# Mutating a minibinder against 1-phosphofructokinase

The target was 1-phosphofructokinase from Ruminococcus flavefaciens: MSIFRTDSILLKPNDRELGEIFGAELTTPEQAAGYAEKLRGMGARNVLLSMAEKGAVLLDENGVLHKCGVCSGTVRNSVGAGDSMVAGFVAGAVNGDYDYALKLGTACGGATVFSDGLAKRPLIDELMKQL

The starting design was an 81-residue minibinder: QNDKRFEDFRITLLRVGGSYRLTIEIRVPSGDGSYSHFRLNPKDERAAEIILYILLALLFGDDDSEEFRAVWKDIKKKIKQ

Structure prediction before any mutation:
Amino acid sequence: MSIFRTDSILLKPNDRELGEIFGAELTTPEQAAGYAEKLRGMGARNVLLSMAEKGAVLLDENGVLHKCGVCSGTVRNSVGAGDSMVAGFVAGAVNGDYDYALKLGTACGGATVFSDGLAKRPLIDELMKQL
Amino acid sequence: QNDKRFEDFRITLLRVGGSYRLTIEIRVPSGDGSYSHFRLNPKDERAAEIILYILLALLFGDDDSEEFRAVWKDIKKKIKQ
């Protein structure tokens, strides 16, 4: 097994990191898009921003903006939601459809939040239907 | 079914000081004939577990978690060395 140097950068800051960089919190998709543009200008190739109950946006490496709503469910555990979102995005992005990748990342994040354990494939598939 | 368009999937475990750094890399064809890489560096063991479980389920169709359990067991074994 060998290590590959990556040319693709996925940046997913949390609300505190955004506050430190830009001095503001995300409240609308339009704000998120603006911040994502600034982060791409600073060198990020793909920028994924989650606004929790207000959904998520992705500014992809081609400069295209994608938006996604939220999944509904009973919150059980929020730990790892960001990691799950990143994993789902990456899994979807291998097919080249970044809108699908954003939705899959959102569903994976939701699946983790709605589970006591690991985010299982059937729940991920169920949540994809909401998006 | 899935038309998976990735060239390579790699898991690297490096010992850095008294701890381990796990790197997951996926090599993906770009639209211009070149390649892109997604590189994930989980911050801790739980994050690594979550990420690998999801990736193996979605990229490799691991619906019984059999591949995950084998890979995770191997990773855990190497950490003990």

The site was a largely nonpolar helical surface around target A87, V90 and A91, bordered by a stretch from target L118 to R121. The binder laid its first helix across both, while its third and fourth strands covered target V90, A93 and V94. All structures and binding outcomes here were computed, not measured.

## Variant 1: F to V at position 6, I to N at position 54

Binder F6, on the first strand, grazed target V94, while I54 in the first helix sat against target S84, A87, C108 and A119. With these mutations, the binder was predicted to hold the target more loosely, and the start remained the running best.

The pose shifted, binder V6 made no lasting contact, and N54 hydrogen-bonded to target S84 and the A119 backbone. Those bonds probably could not repay the loss of nonpolar packing.

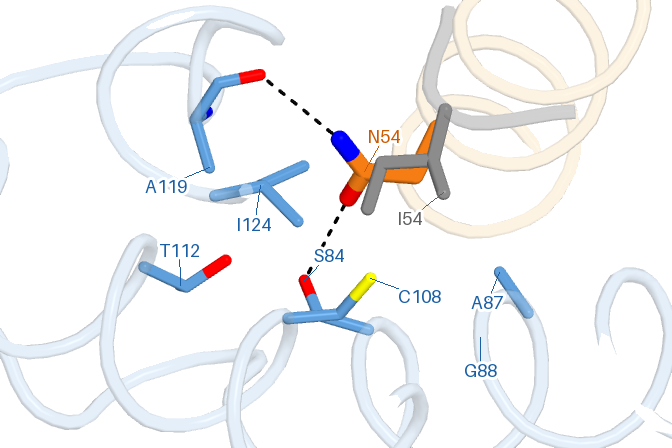
I to N at position 54 near target S84, A87, C108 and A119, with the old side chain gray, the new one orange and target residues blue. Each close-up shows one of several predicted models, with close polar atoms joined by dashes; some don't hold up in repeat predictions, and the text doesn't count them.

## Variant 2: R to E at position 27, R to F at position 39

Binder R27, on the third strand, had no stable contact, and R39, on the fourth, lay near the like charge of target R5. The variant's predicted affinity increased, and it became the running best.

Binder E27 only brushed target V94, and F39 target D7, but the pose shifted and binder loop residues G61 and D63 gained hydrogen bonds to target R121. Relief of charge repulsion may have helped, though neither mutation was tested alone.

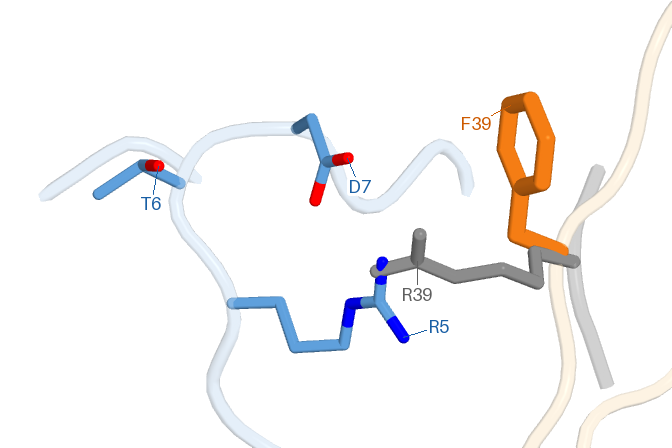
R to F at position 39, with target R5, T6 and D7.

## Variant 3: N to S at position 41, R to M at position 46

Binder loop residue N41 had no steady partner, and R46 in the first helix skimmed target G117 and L118. Following these mutations, the binder was predicted to bind more weakly, and neither was kept.

Binder S41 just reached target R5, and M46 target V79. The first helix lost packing on target A87, L118 and K120, which plausibly outweighed such faint gains.

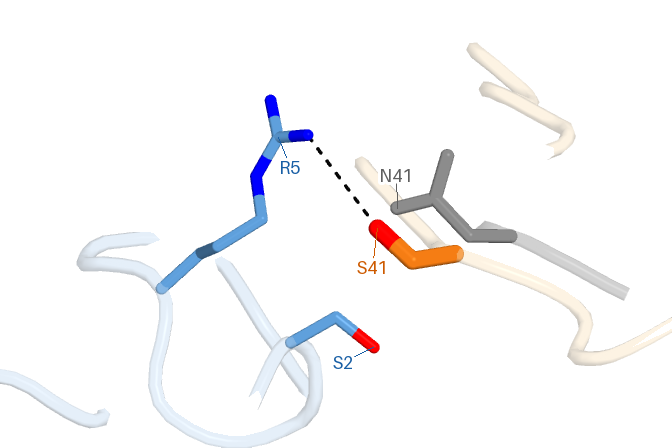
N to S at position 41, with target S2 and R5.

## Variant 4: R to P at position 46, D to E at position 62

Binder R46 lightly touched target G117 and L118, and loop residue D62 grazed target R121. Against the target, this form performed worse in the prediction than the running best.

Binder P46 made no lasting contact, E62 still grazed target R121, and I54 lost target A119. Proline, lacking a backbone NH, may have altered how the helix was seated.

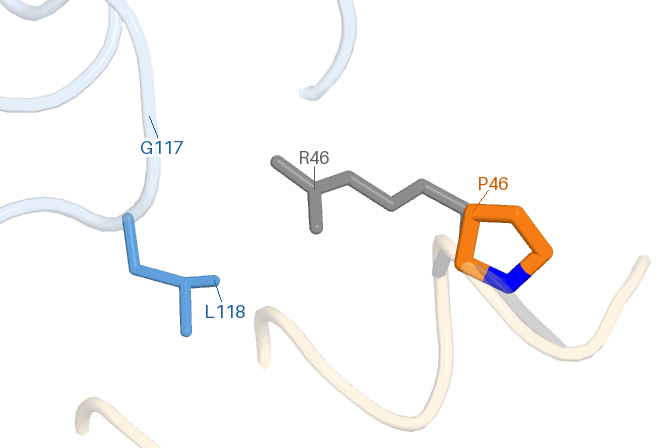
R to P at position 46, with target G117 and L118.

## Variant 5: I to V at position 51, A to W at position 57

In the binder's first helix, I51 rested on target D83 and A87, and the A57 backbone hydrogen-bonded to target R121. When valine and tryptophan were introduced, modelled binding was greatly weakened.

Binder V51 retained only target D83, and W57 lay against target R121 and I124 without the hydrogen bond. The indole was probably too bulky for this close approach, though the shorter valine may have contributed.

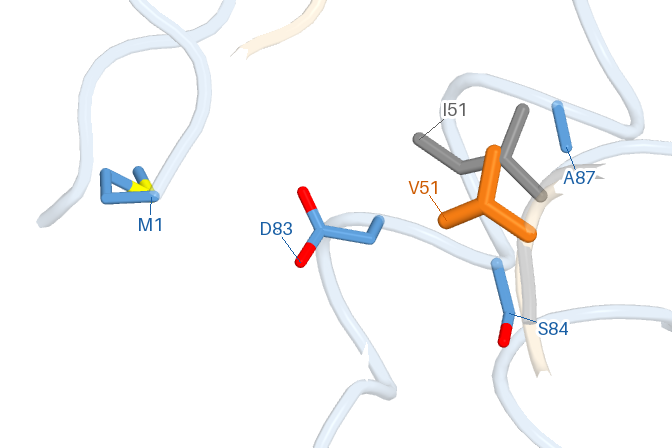
I to V at position 51, with target D83, S84 and A87.

## Variant 6: F to I at position 38, N to F at position 41

Binder F38, on the fourth strand, covered target I9, V90 and A93, while N41 had no regular contact. The mutated binder was expected to bind more loosely than the running best.

Binder I38 kept target I9 and V90 but lost A93, and F41 settled on target R5, D7 and S8. The added ring apparently could not offset the missing one and the helix packing lost at target L118, K120 and R121.

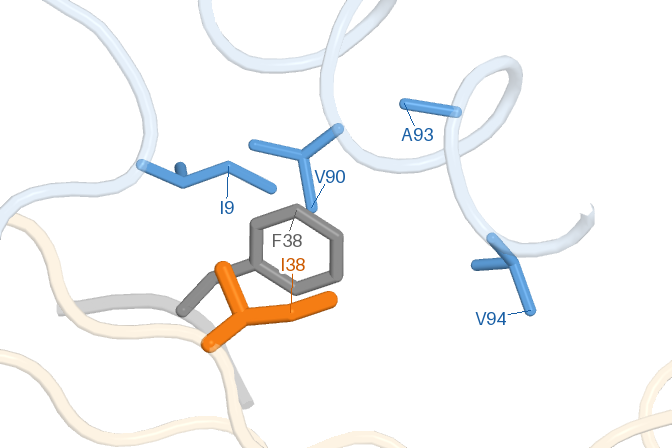
F to I at position 38, with target I9, V90 and A93.

## Variant 7: K to E at position 43, A to L at position 47

Binder loop residue K43 brushed target E17, and A47 in the first helix brushed target D83. This variant's computed affinity decreased.

Binder E43 made no stable contact, L47 grazed target G80 and D83, and the pose shifted, costing binder Y53 its hydrogen bond to target K120. Both an acid and a larger hydrophobe may have been poor neighbours for these target carboxylates.

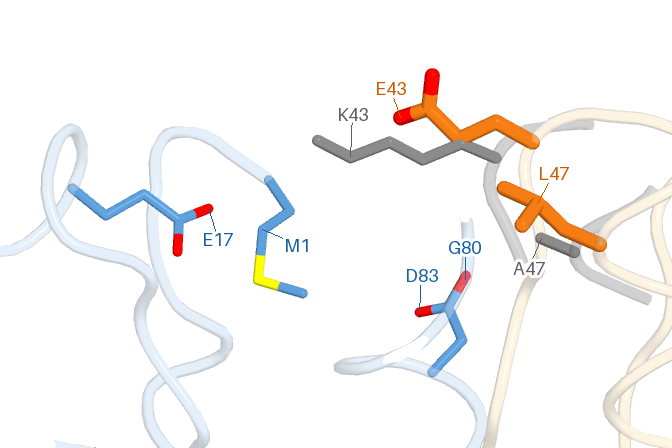
A to L at position 47 and K to E at position 43, with target E17, G80 and D83.

## Variant 8: F to M at position 39, D to N at position 63

Binder F39 skimmed target D7, while D63 leaned on target R121 and hydrogen-bonded to its backbone. After these mutations, the binder bound more weakly in the model.

Binder M39 grazed target D7 and S8, and N63 kept the hydrogen bond but packed against target K120. Losing a negative charge beside two basic target residues was a plausible cost.

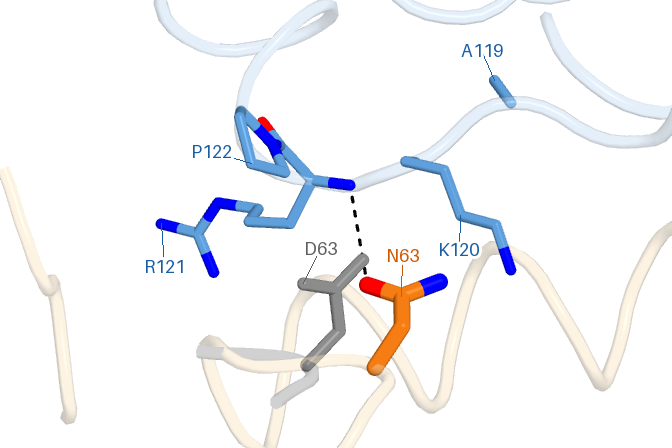
D to N at position 63, with target K120 and R121.

## Variant 9: F to Y at position 38, D to S at position 63

Binder F38 lay on target I9, V90 and A93, and D63 held target R121. Against the target, this form was predicted to fare worse than the running best.

In a shifted pose, binder Y38 kept only target I9 and V90, and S63 brushed target K120, R121 and P122 without the hydrogen bond. Serine probably lacked the reach and charge of aspartate, and the tyrosine hydroxyl may have suited the nonpolar patch poorly.

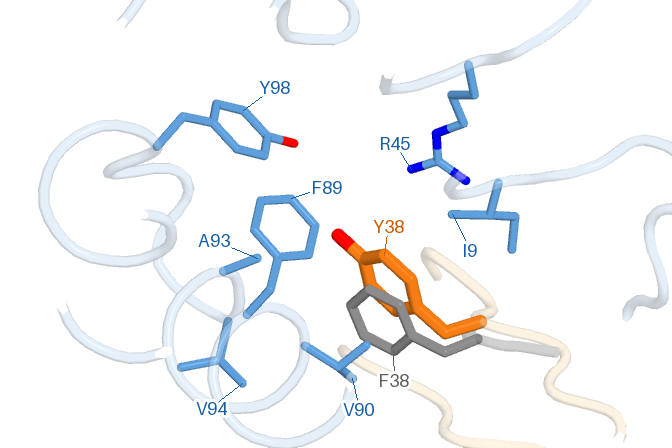
F to Y at position 38, with target I9, F89, V90 and A93.

## Variant 10: F to K at position 38, E to L at position 49

Binder F38 covered target I9, V90 and A93, and E49 in the first helix rested on target L118. When lysine and leucine entered the running best, predicted binding was sharply weakened.

Binder K38 still met target I9 and V90, but L49 had no steady partner. The pose moved, giving binder R21 a salt bridge to target D7 and taking Y53 off target K120. A charge on the hydrophobic patch was likely costly, although its share was not isolated.

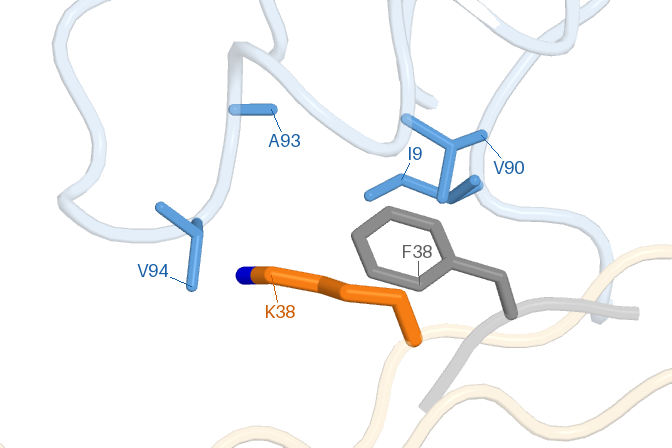
F to K at position 38, with target I9, V90 and A93.

## Variant 11: N to Q at position 2, L to I at position 55

Binder N2, on the first strand, touched target Y100, and L55 in the first helix sat on target A87 and V90. With these mutations, the binder was predicted to bind much like the running best, which stayed in place.

Binder I55 kept both contacts, as suits a similar hydrophobe. Binder Q2 lost target Y100 and F38 lost target A93, suggesting that neither contact was essential.

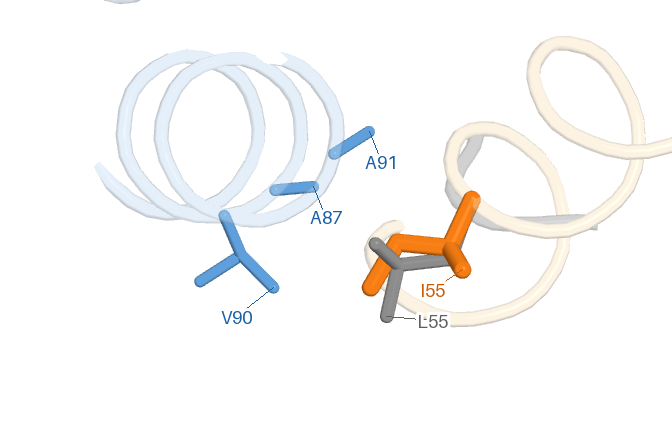
L to I at position 55, with target A87, V90 and A91.

## Variant 12: D to Y at position 62, D to Q at position 63

Binder D62 grazed target R121, and D63 packed and hydrogen-bonded there. The variant's modelled affinity fell.

Binder Y62 remained a glancing contact and Q63 disengaged. Removing both acids probably loosened the loop from this basic edge of the target.

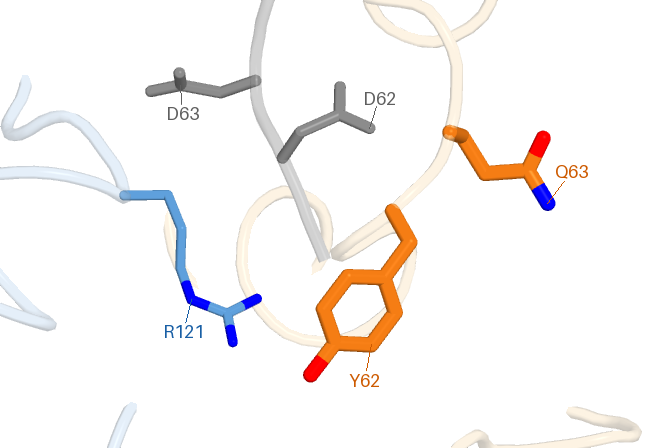
D to Y at position 62 and D to Q at position 63 near target R121, with the old binder laid onto the new pose.

## Variant 13: K to Y at position 4, S to K at position 30

Neither binder K4, on the first strand, nor loop residue S30 contacted the target consistently. Following these mutations, the binder was predicted to bind more strongly, and both were carried into the new running best.

Binder Y4 had no stable contact and K30 only brushed target N95, so direct contacts explained little. The effect may have been indirect, since binder F9 gained packing on target V94, and I26 and V28 on target V90.

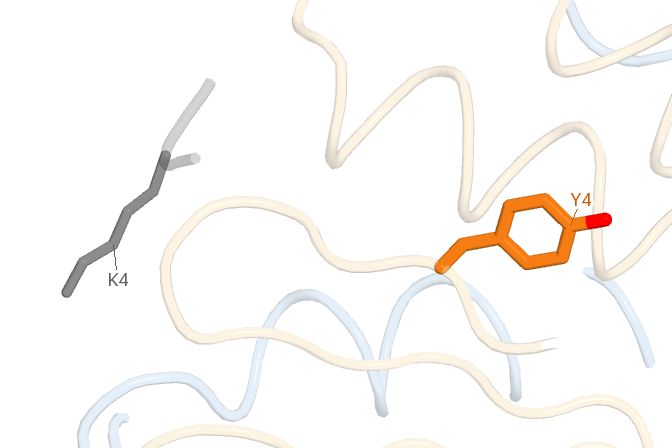
K to Y at position 4, with the old binder laid onto the new pose and no target residue near enough to draw.

## Variant 14: P to I at position 29, I to F at position 50

Binder P29, on the third strand, lay on target V94 and shared a backbone hydrogen bond with target N95. Binder I50, in the first helix, met target S84. This form's computed performance against the target was worse than that of the running best.

Binder F50 reached target V79, G80, T112 and L118, but I29 lost both of proline's interactions. Releasing the strand may have cost more than the ring gained.

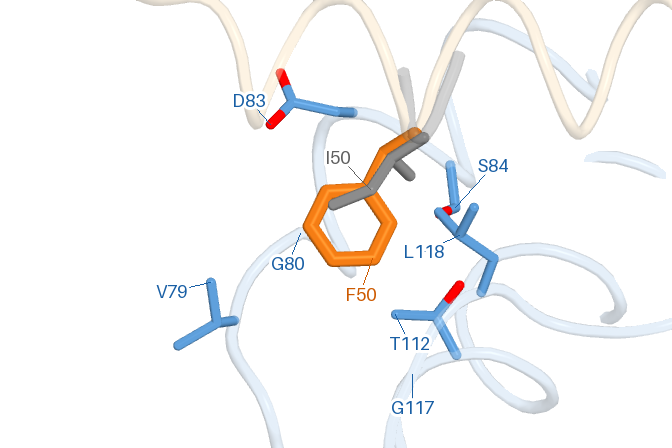
I to F at position 50, with target V79, G80, S84, T112 and L118.

## Variant 15: F to I at position 9, A to L at position 57

Binder F9, on the second strand, rested on target V94, and the A57 backbone bonded to target R121. When both mutations were introduced, predicted binding was greatly weakened.

Binder I9 lost its contact, and L57 pressed on target K120 and R121 without the backbone bond. Binder Y53 also lost its hydrogen bond to target K120. As with tryptophan, bulk at position 57 was the likely problem, though each came with a second mutation.

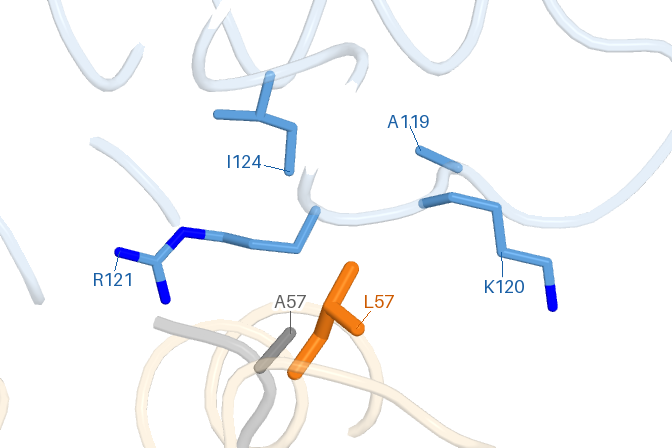
A to L at position 57, with target K120, R121 and I124.

## Variant 16: F to Y at position 39, R to Q at position 46

Binder F39 now packed against target R5, while R46 still skimmed target G117 and L118. So mutated, the binder was expected to hold the target more loosely.

Binder Y39 had no lasting contact, Q46 just reached target V79, and the third strand lost some packing on target V90 and V94. Reduced contact along the sheet was a plausible cause.

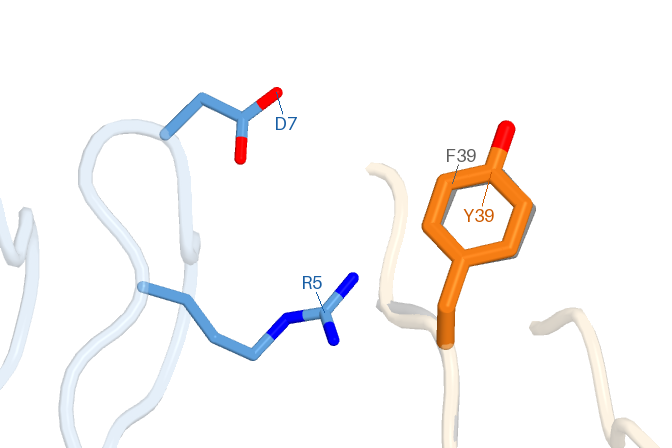
F to Y at position 39, with target R5 and D7.

## Variant 17: I to M at position 26, F to P at position 39

Binder I26, on the third strand, sat on target V90, and F39 on target R5. The variant's predicted affinity decreased, and it was not kept.

Binder M26 covered target V90 and V94, and P39 packed and made a backbone hydrogen bond with target I9. However, the pose shifted and binder F9 and V28 came off target V94, which probably outweighed those gains.

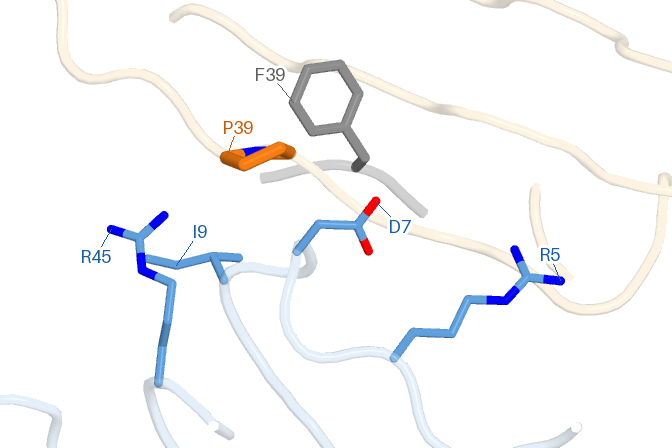
F to P at position 39, with target R5, D7 and I9.

## The final design and what the target wants

The overall best was variant 13: QNDYRFEDFRITLLRVGGSYRLTIEIEVPKGDGSYSHFFLNPKDERAAEIILYILLALLFGDDDSEEFRAVWKDIKKKIKQ

It carried K to Y at position 4, R to E at position 27, S to K at position 30 and R to F at position 39. It was predicted to bind far better than the start, with a confidently modelled interface.

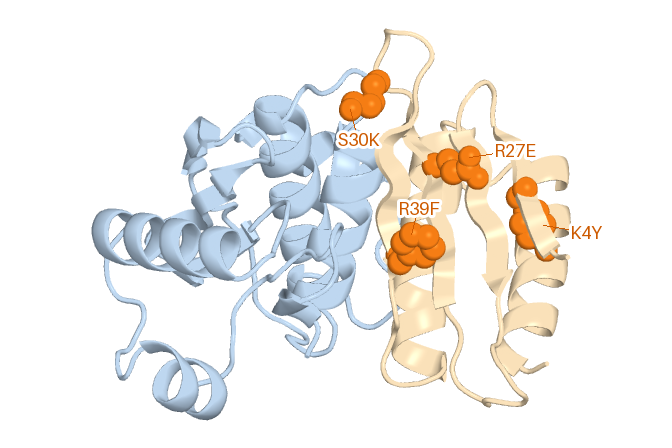
The final complex, with the target pale blue, the binder pale orange and side chains that differ from the start as orange spheres.

Because mutations came in pairs, preferences at single positions remained inferences. The predictions favored a helix with aliphatic side chains at binder positions 50, 51, 54, 55 and 58, covering target S84, A87, A91 and C108, with leucine or isoleucine serving at 55. Along target L118 to R121, they favored binder E49 and Y53, a small alanine at 57 and an aspartate at 63.

On the binder's sheet, they favored nonpolar F9, I26, V28 and P29 over target V90 and V94, phenylalanine at 38 against target I9 and V90, and phenylalanine at 39 beside target R5. They disfavored a polar residue at binder position 54, a positive charge at 39 and every replacement tried for binder R46 or D63. The largest predicted losses accompanied a bulky side chain at 57 or lysine at 38.